The target is a PqqD family protein from Acidobacteriota.

Target sequence: MANDKAHLRTVANEDGAAILDTQQGTISTLNTTGGYVWQALEQGESEEAIVASLVEETGAPREVVAHDVSDFLASLKEHKLLSR

Starting nanobody, numbered sequentially along the chain: QVQLVESGGGLVQAGGSLRLACIASGRTSSIKTMAWFRQAPGKEREFVAAIRLSNGRTYYGESVKGRFTISRDNAKNTVYLQMNRLKPEDTAVYFCAADTATLGLVYLPSDYDFWGQGTQVTVSS

Predicted complex (target, then binder):
Amino acid sequence: MANDKAHLRTVANEDGAAILDTQQGTISTLNTTGGYVWQALEQGESEEAIVASLVEETGAPREVVAHDVSDFLASLKEHKLLSR
Amino acid sequence: QVQLVESGGGLVQAGGSLRLACIASGRTSSIKTMAWFRQAPGKEREFVAAIRLSNGRTYYGESVKGRFTISRDNAKNTVYLQMNRLKPEDTAVYFCAADTATLGLVYLPSDYDFWGQGTQVTVSS
């Protein structure tokens, strides 16, 4: 789990999340749905399960949600908040 | 602390073009992503386009890809939606939306905390 690294500090609530990277000295803020996905990843949920949950919650087409989640995970990796 | 005001809507013939603008005010330096959504009567809000203000990365809904272009001004407090080859199916109220998070999902209305009041676009055949 990339997000269990000691150098990351997370504060999360229903409005999103803030992640402090103490090695890079950066702060990342996540919007409401981004915070939801981040917390699900911390709990070990699969990408497929996360997509299914968001489809149910939002009523949006699964293909749209899947693309959005995939793009977000790639962004987390680019910012070194998620390992490969 | 962010206000969004759309302009540029109106009546246009099919095949025509229209350019929408969304002007942000208030704490505009906090805005990281701006987007356009649209809603036709009796339908749910549909993603149209988004742009990340830091790097200019753009996102488009499948139904508008290749016809619509989102862009931003140099001050990054105004975004534009250039709509070309308009079809009657593009008729909707167009809403500007903004997100202040540095990362996040982009395609869903729930991804955005700030919204304009919308501008009507009507495409006649």

All structures and outcomes described here are computed predictions, not measurements.

The first step changes the binder's glycine 104 to tryptophan. This glycine, in the CDR3 loop, only grazes the target's Asn31 and Phe72. In predicted binding, the change is a large setback from the parent, here the starting design. Tryptophan gains no contacts for all its bulk. The loop may need glycine's small size or backbone freedom at this point.

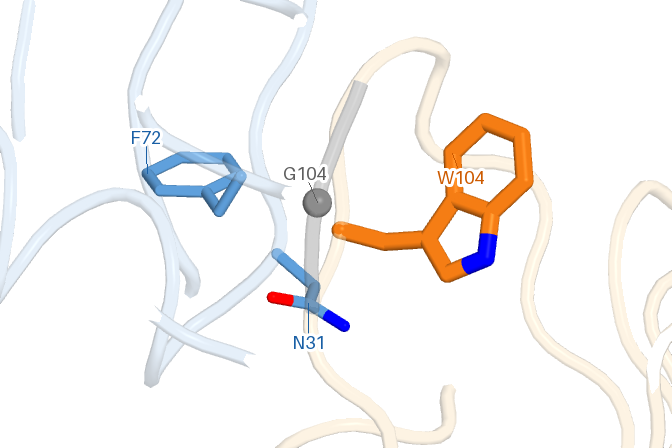
Binder glycine 104 to tryptophan near target Asn31 and Phe72, with the old side chain gray, the new one orange and target residues blue. Only one of the repeated predictions is pictured each time, with dashes for its possible hydrogen bonds; only those that persist from model to model count as bonds in the text.

The next step changes threonine 102 to glutamate in CDR3. The threonine hydrogen bonds to Thr29, on a target strand, through both backbone and side chain. Predicted binding is better than the parent's, and the change is kept. Glutamate preserves the backbone pairing but loses the side-chain bond, so the contacts do not explain the gain.

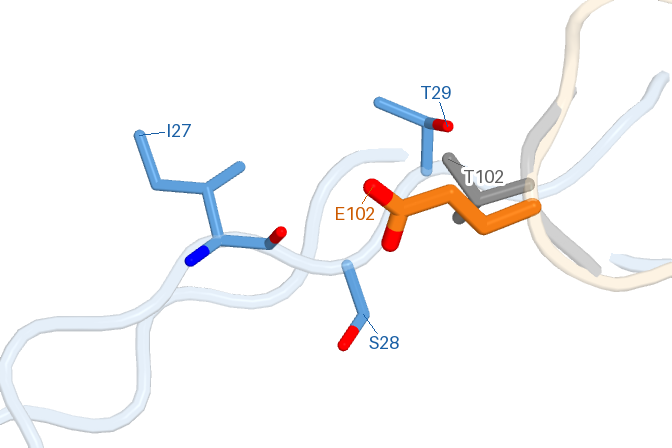
Binder threonine 102 to glutamate, with target Ile27, Ser28 and Thr29.

Also in CDR3, leucine 105 is changed to arginine. The leucine rests against the target's helical residues Thr33, Asp68 and Phe72, and its backbone bonds to Asn31. This variant is predicted to underperform the parent by a wide margin. No reliable bound arrangement emerges. Although the target's Asp68 is close, the site probably wants a nonpolar group, and burying a charge there would be costly.

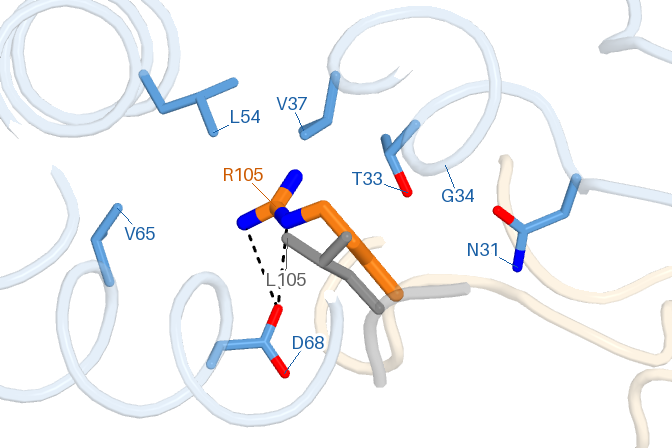
Binder leucine 105 to arginine, with target residues including Thr33, Val37, Leu54 and Asp68.

Two changes come together next, glutamate 102 to valine and glycine 104 to leucine. The glutamate's backbone pairs with the target's Thr29, while the glycine brushes Asn31, Gly34 and Phe72. With both in the sequence, predicted affinity is much lower. The binder cannot be placed with confidence. Neither change can be singled out, though the result agrees with position 104 disfavoring bulk.

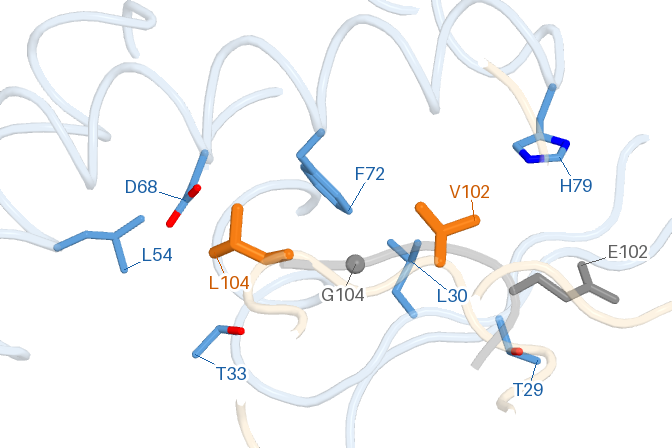
Binder glutamate 102 to valine and glycine 104 to leucine, with target residues including Thr29, Leu30 and Phe72.

The following step changes leucine 105 to phenylalanine, replacing the side chain that lies against the target's Thr33, Asp68 and Phe72. In terms of predicted binding, this improves on the parent and is carried forward. The ring keeps those neighbors and also reaches Gly34, Val37, Leu54 and Val69, apparently filling a hydrophobic pocket between helices. Elsewhere, the binder's Arg57 gains a salt bridge to target Asp68 and its Glu102 bonds to the backbone of Thr29, while its Val106 loses a backbone bond to Asp68.

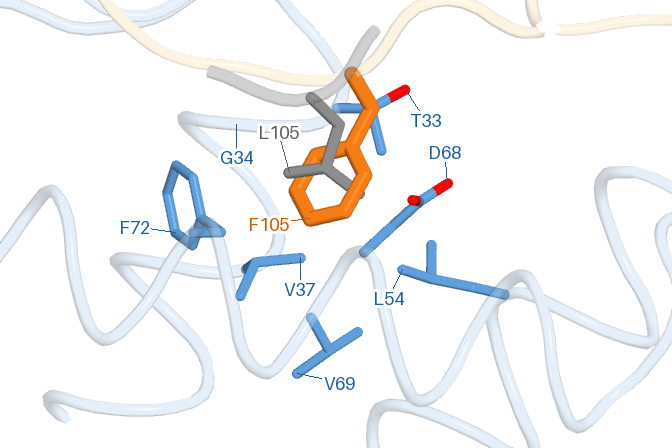
Binder leucine 105 to phenylalanine, with target Thr33, Gly34, Val37, Leu54, Asp68, Val69 and Phe72.

Farther along CDR3, aspartate 113 is changed to glutamine. The aspartate has no lasting contact with the target. Computed binding is on par with the parent's, and the parent stays. Glutamine only skims the target's Asn31, so this position seems too peripheral for the lost charge to matter.

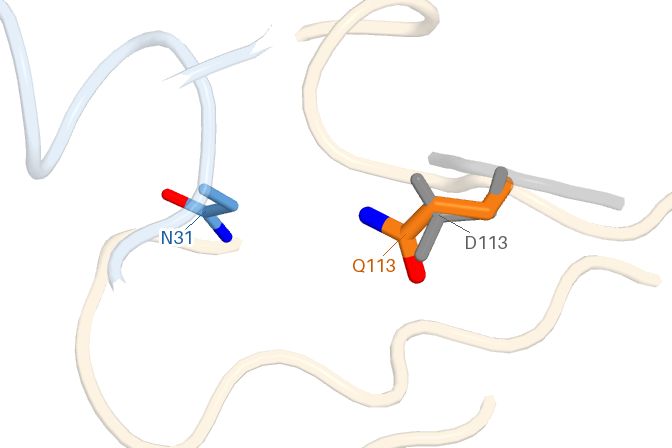
Binder aspartate 113 to glutamine, with target Asn31.

The next change is leucine 103 to tyrosine. This CDR3 leucine pairs its backbone with the target's Thr29 and Asn31 and lays its side chain against Leu30 and His79. The variant is predicted to match the parent and is not adopted. Tyrosine retains these contacts, adds Ser28, Phe72, Ser75, Leu76 and Leu81, and hydrogen bonds to His79. The cost of burying its hydroxyl may offset the extra packing, and a larger footprint need not mean a better design.

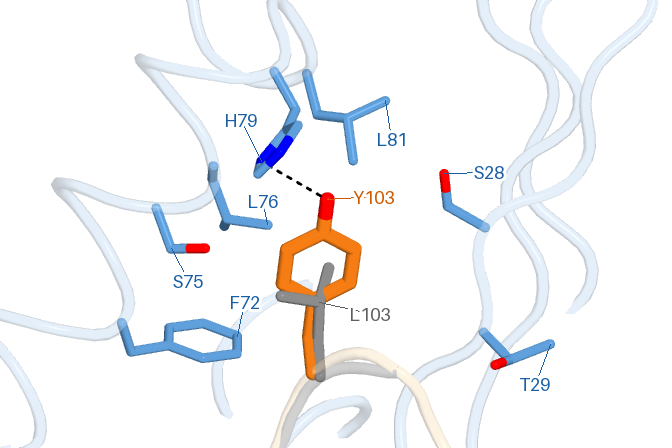
Binder leucine 103 to tyrosine, with target residues including Phe72, Ser75, Leu76, His79 and Leu81.

This step changes the binder's own threonine 33 to serine, in CDR1, and leucine 53 to arginine, in CDR2. Neither original residue touches the target consistently. Once both changes are made, predicted affinity is higher, and the pair is kept. The new residues also stay clear of the target. However, the binder's Tyr59 gains packing against target Val64 and a hydrogen bond to Asp68, and its Leu103 reaches Phe72, while its Glu62 leaves Pro61. The effect is probably indirect, through the way the loops sit, and this step cannot apportion the credit.

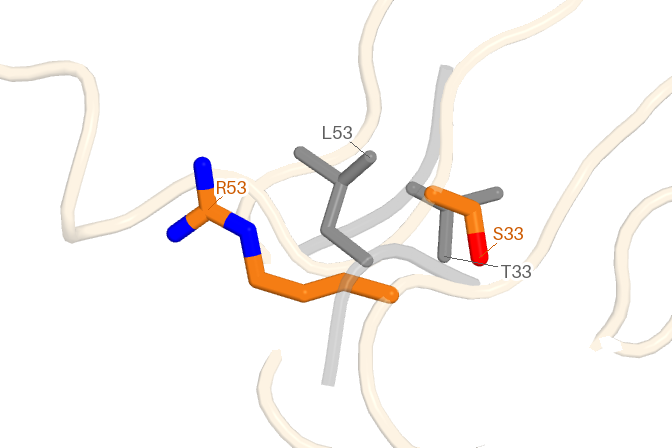
Binder threonine 33 to serine and leucine 53 to arginine, with no target residue near enough to draw.

Back in CDR3, tyrosine 107 is changed to histidine and aspartate 111 to lysine. The tyrosine lies against the target's Thr58, Ala60, Val65 and Asp68, hydrogen bonding to the last. The aspartate bonds to Asn31 and to both backbone and side chain of target Thr33. For predicted binding, the pair is a long step backward. No dependable complex is obtained. Lysine cannot accept hydrogen bonds as a carboxylate does, and histidine has less reach than tyrosine, so either could contribute.

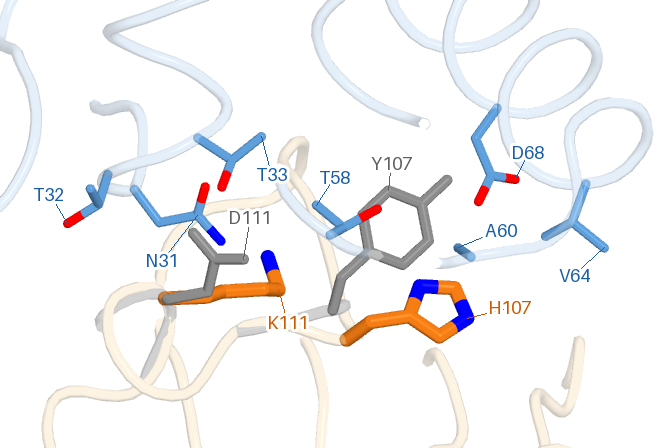
Binder tyrosine 107 to histidine and aspartate 111 to lysine, laid onto the parent's pose, with target residues including Asn31, Thr33, Thr58 and Asp68.

Next, phenylalanine 105 is changed back to leucine. The ring occupies the pocket lined by the target's Gly34, Val37, Leu54, Val69 and Phe72. Predicted binding is far worse than the parent's. Leucine still meets Thr33, Asp68, Val69 and Phe72 but falls short of Gly34, Val37 and Leu54, and the salt bridge from binder Arg57 disappears. Filling the depth of the pocket appears to matter.

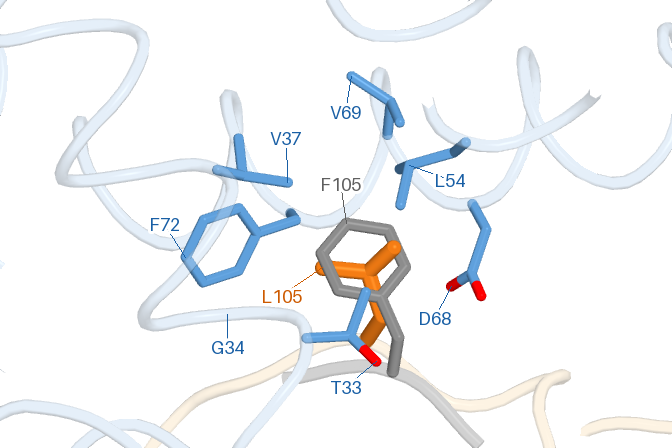
Binder phenylalanine 105 to leucine, with target residues including Gly34, Val37, Leu54 and Phe72.

Another step changes leucine 108 to glycine, removing a CDR3 side chain that leans on the target's Thr58. The resulting binder is expected to bind about as well as the parent, which is retained. Glycine makes no stable contact, and the binder's Tyr107 slips off target Ala60. This packing at the rim evidently contributes little.

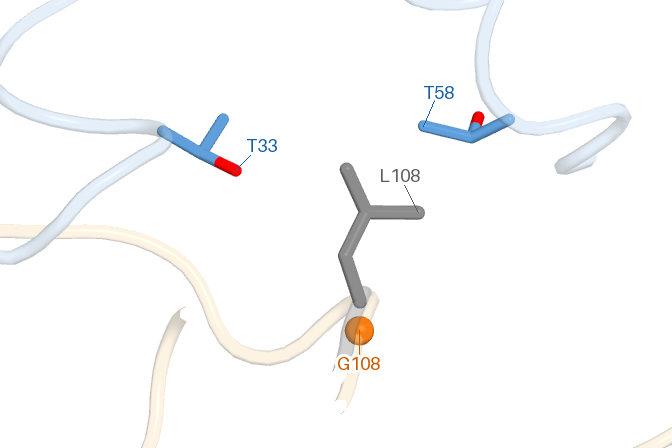
Binder leucine 108 to glycine, with target Thr33 and Thr58.

Nearby, serine 110 is changed to glycine. The serine sits against the target's Thr32 and hydrogen bonds to it through its own backbone. With glycine in place, predicted affinity is essentially unchanged, and the parent stays. The packing goes but the bond survives, suggesting that the backbone supplies whatever is useful here.

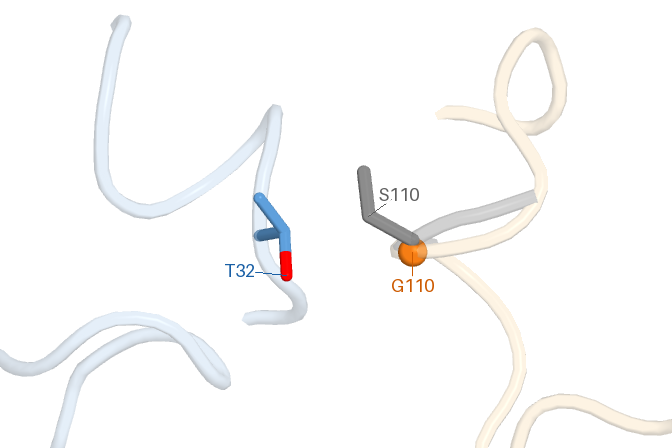
Binder serine 110 to glycine, with target Thr32.

The next step changes aspartate 111 to threonine. The aspartate bonds to the target's Asn31 and Thr33, where a helix begins. In terms of predicted binding, this is a major loss against the parent. Threonine keeps only the bond to the side chain of target Thr33, and the binder's Arg57 and Tyr59 lose their bonds to Asp68. A carboxylate is well suited to capping the exposed backbone NH groups at the start of a helix, a role that a short, neutral threonine probably cannot fill here.

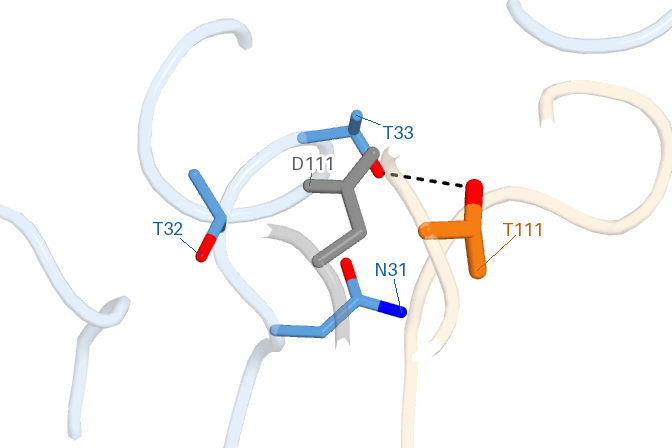
Binder aspartate 111 to threonine, with target Asn31, Thr32 and Thr33.

Phenylalanine 105 to isoleucine follows, exchanging the ring that reaches the target's Gly34, Val37 and Leu54 for a branched chain. Modelled binding is much poorer than the parent's. Like leucine, isoleucine misses those residues while still touching Thr33, Asp68, Val69 and Phe72. The binder's Arg57 and Tyr59 again lose their bonds to Asp68. Hydrophobicity without sufficient reach seems inadequate.

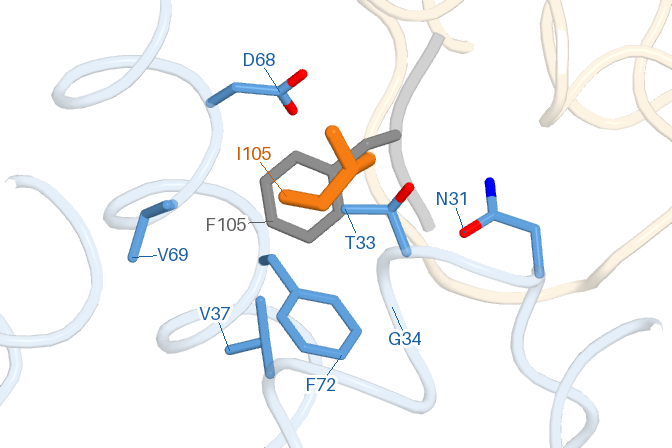
Binder phenylalanine 105 to isoleucine, with target residues including Gly34, Val37, Val69 and Phe72.

This step pairs tyrosine 107 to phenylalanine with aspartate 111 to glutamate. The tyrosine spans the target's Thr58, Ala60 and Val65 and bonds to Asp68, while the aspartate engages Asn31 and Thr33. The variant is predicted to fall far below the parent in binding. Phenylalanine, lacking the hydroxyl, merely rests on Asp68. Glutamate still bonds to target Thr33, but its backbone bond to Asn31 is gone, as are the bonds from binder Arg57 and Tyr59 to Asp68. Both changes are conservative, so exact geometry probably matters, though their effects cannot be separated.

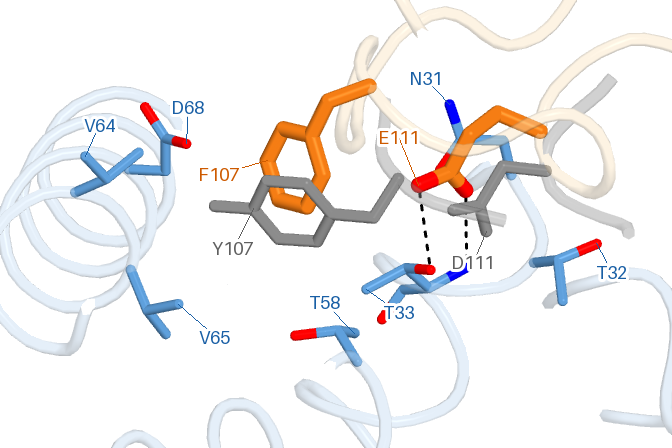
Binder tyrosine 107 to phenylalanine and aspartate 111 to glutamate, with target residues including Asn31, Thr33, Val65 and Asp68.

In CDR2, arginine 53 is changed back to leucine, with the binder's Ser33 left in place. The arginine has no persistent target contact. After the change, predicted affinity is about the same, and the parent keeps its arginine. Leucine makes no regular contact either. Arg53 thus appears dispensable, which points to Ser33 as the likelier source of the pair's earlier gain.

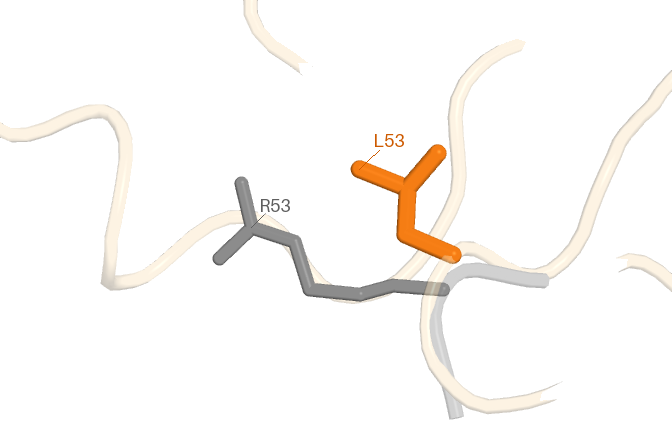
Binder arginine 53 to leucine, with no target residue near enough to draw.

The next change is tyrosine 107 to arginine, replacing the ring that covers the target's Thr58, Ala60 and Val65 and bonds to Asp68. In predicted binding it is neither a gain nor a loss, so tyrosine stays. Arginine gives up the packing but forms a salt bridge with Asp68, while the binder's Arg57 and Tyr59 lose their bonds to that residue. One way of engaging Asp68 apparently substitutes for another.

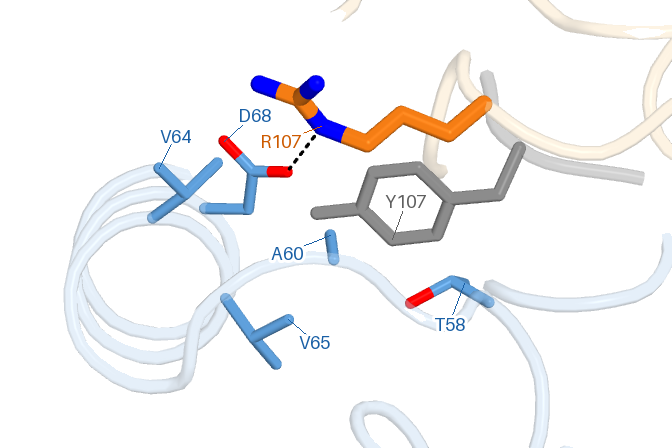
Binder tyrosine 107 to arginine, with target Thr58, Ala60, Val64, Val65 and Asp68.

A further step changes phenylalanine 105 to alanine, trimming the side chain that packs among the target's Val37, Leu54, Val69 and Phe72. Predicted binding is far weaker than the parent's. Alanine keeps the backbone bond to Asn31 but packs only against target Thr33, and the binder's Arg57 and Tyr59 lose their bonds to Asp68. The vacated pocket is the likely cause.

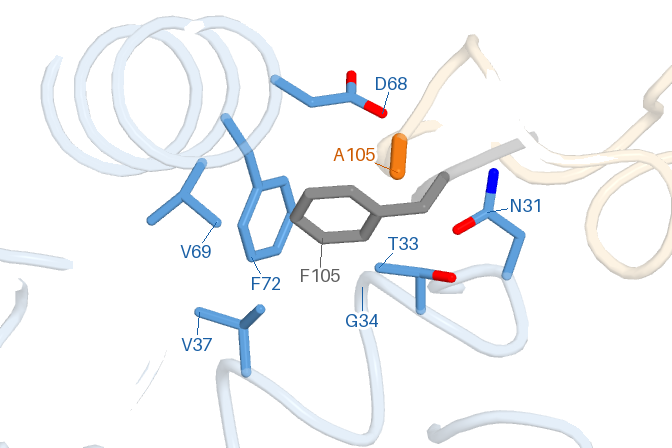
Binder phenylalanine 105 to alanine, with target residues including Thr33, Val37, Val69 and Phe72.

The best design overall carries threonine 33 to serine, leucine 53 to arginine, threonine 102 to glutamate and leucine 105 to phenylalanine. It is predicted to bind far better than the starting design, with a confidently modelled interface.

Its sequence is: QVQLVESGGGLVQAGGSLRLACIASGRTSSIKSMAWFRQAPGKEREFVAAIRRSNGRTYYGESVKGRFTISRDNAKNTVYLQMNRLKPEDTAVYFCAADTAELGFVYLPSDYDFWGQGTQVTVSS

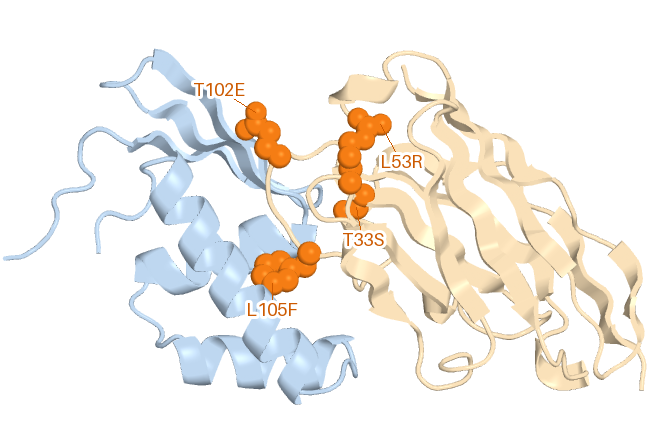
The final complex, with the target pale blue, the binder pale orange and the side chains that differ from the start as orange spheres.

For this target, the predictions favor an interface carried mainly by CDR3. Binder position 105 wants phenylalanine, whose ring reaches the target's Gly34, Val37 and Leu54. Position 111 wants aspartate, bonded to Asn31 and Thr33 at the start of a target helix. The backbones of binder residues 102 and 103 pair with the target's Thr29 and Asn31, with glutamate preferred over threonine at 102 and either leucine or tyrosine serving at 103. The target's Asp68 is best given a hydrogen-bonding or positive partner, either tyrosine at 107 supported by Arg57 and Tyr59 of CDR2, or arginine at 107.

Away from the contact surface, serine appears preferable at binder position 33, while positions 53, 108, 110 and 113 tolerate the changes tried. The predictions argue against bulk in place of the binder's Gly104, against smaller or charged side chains at 105, and against giving up Asp111.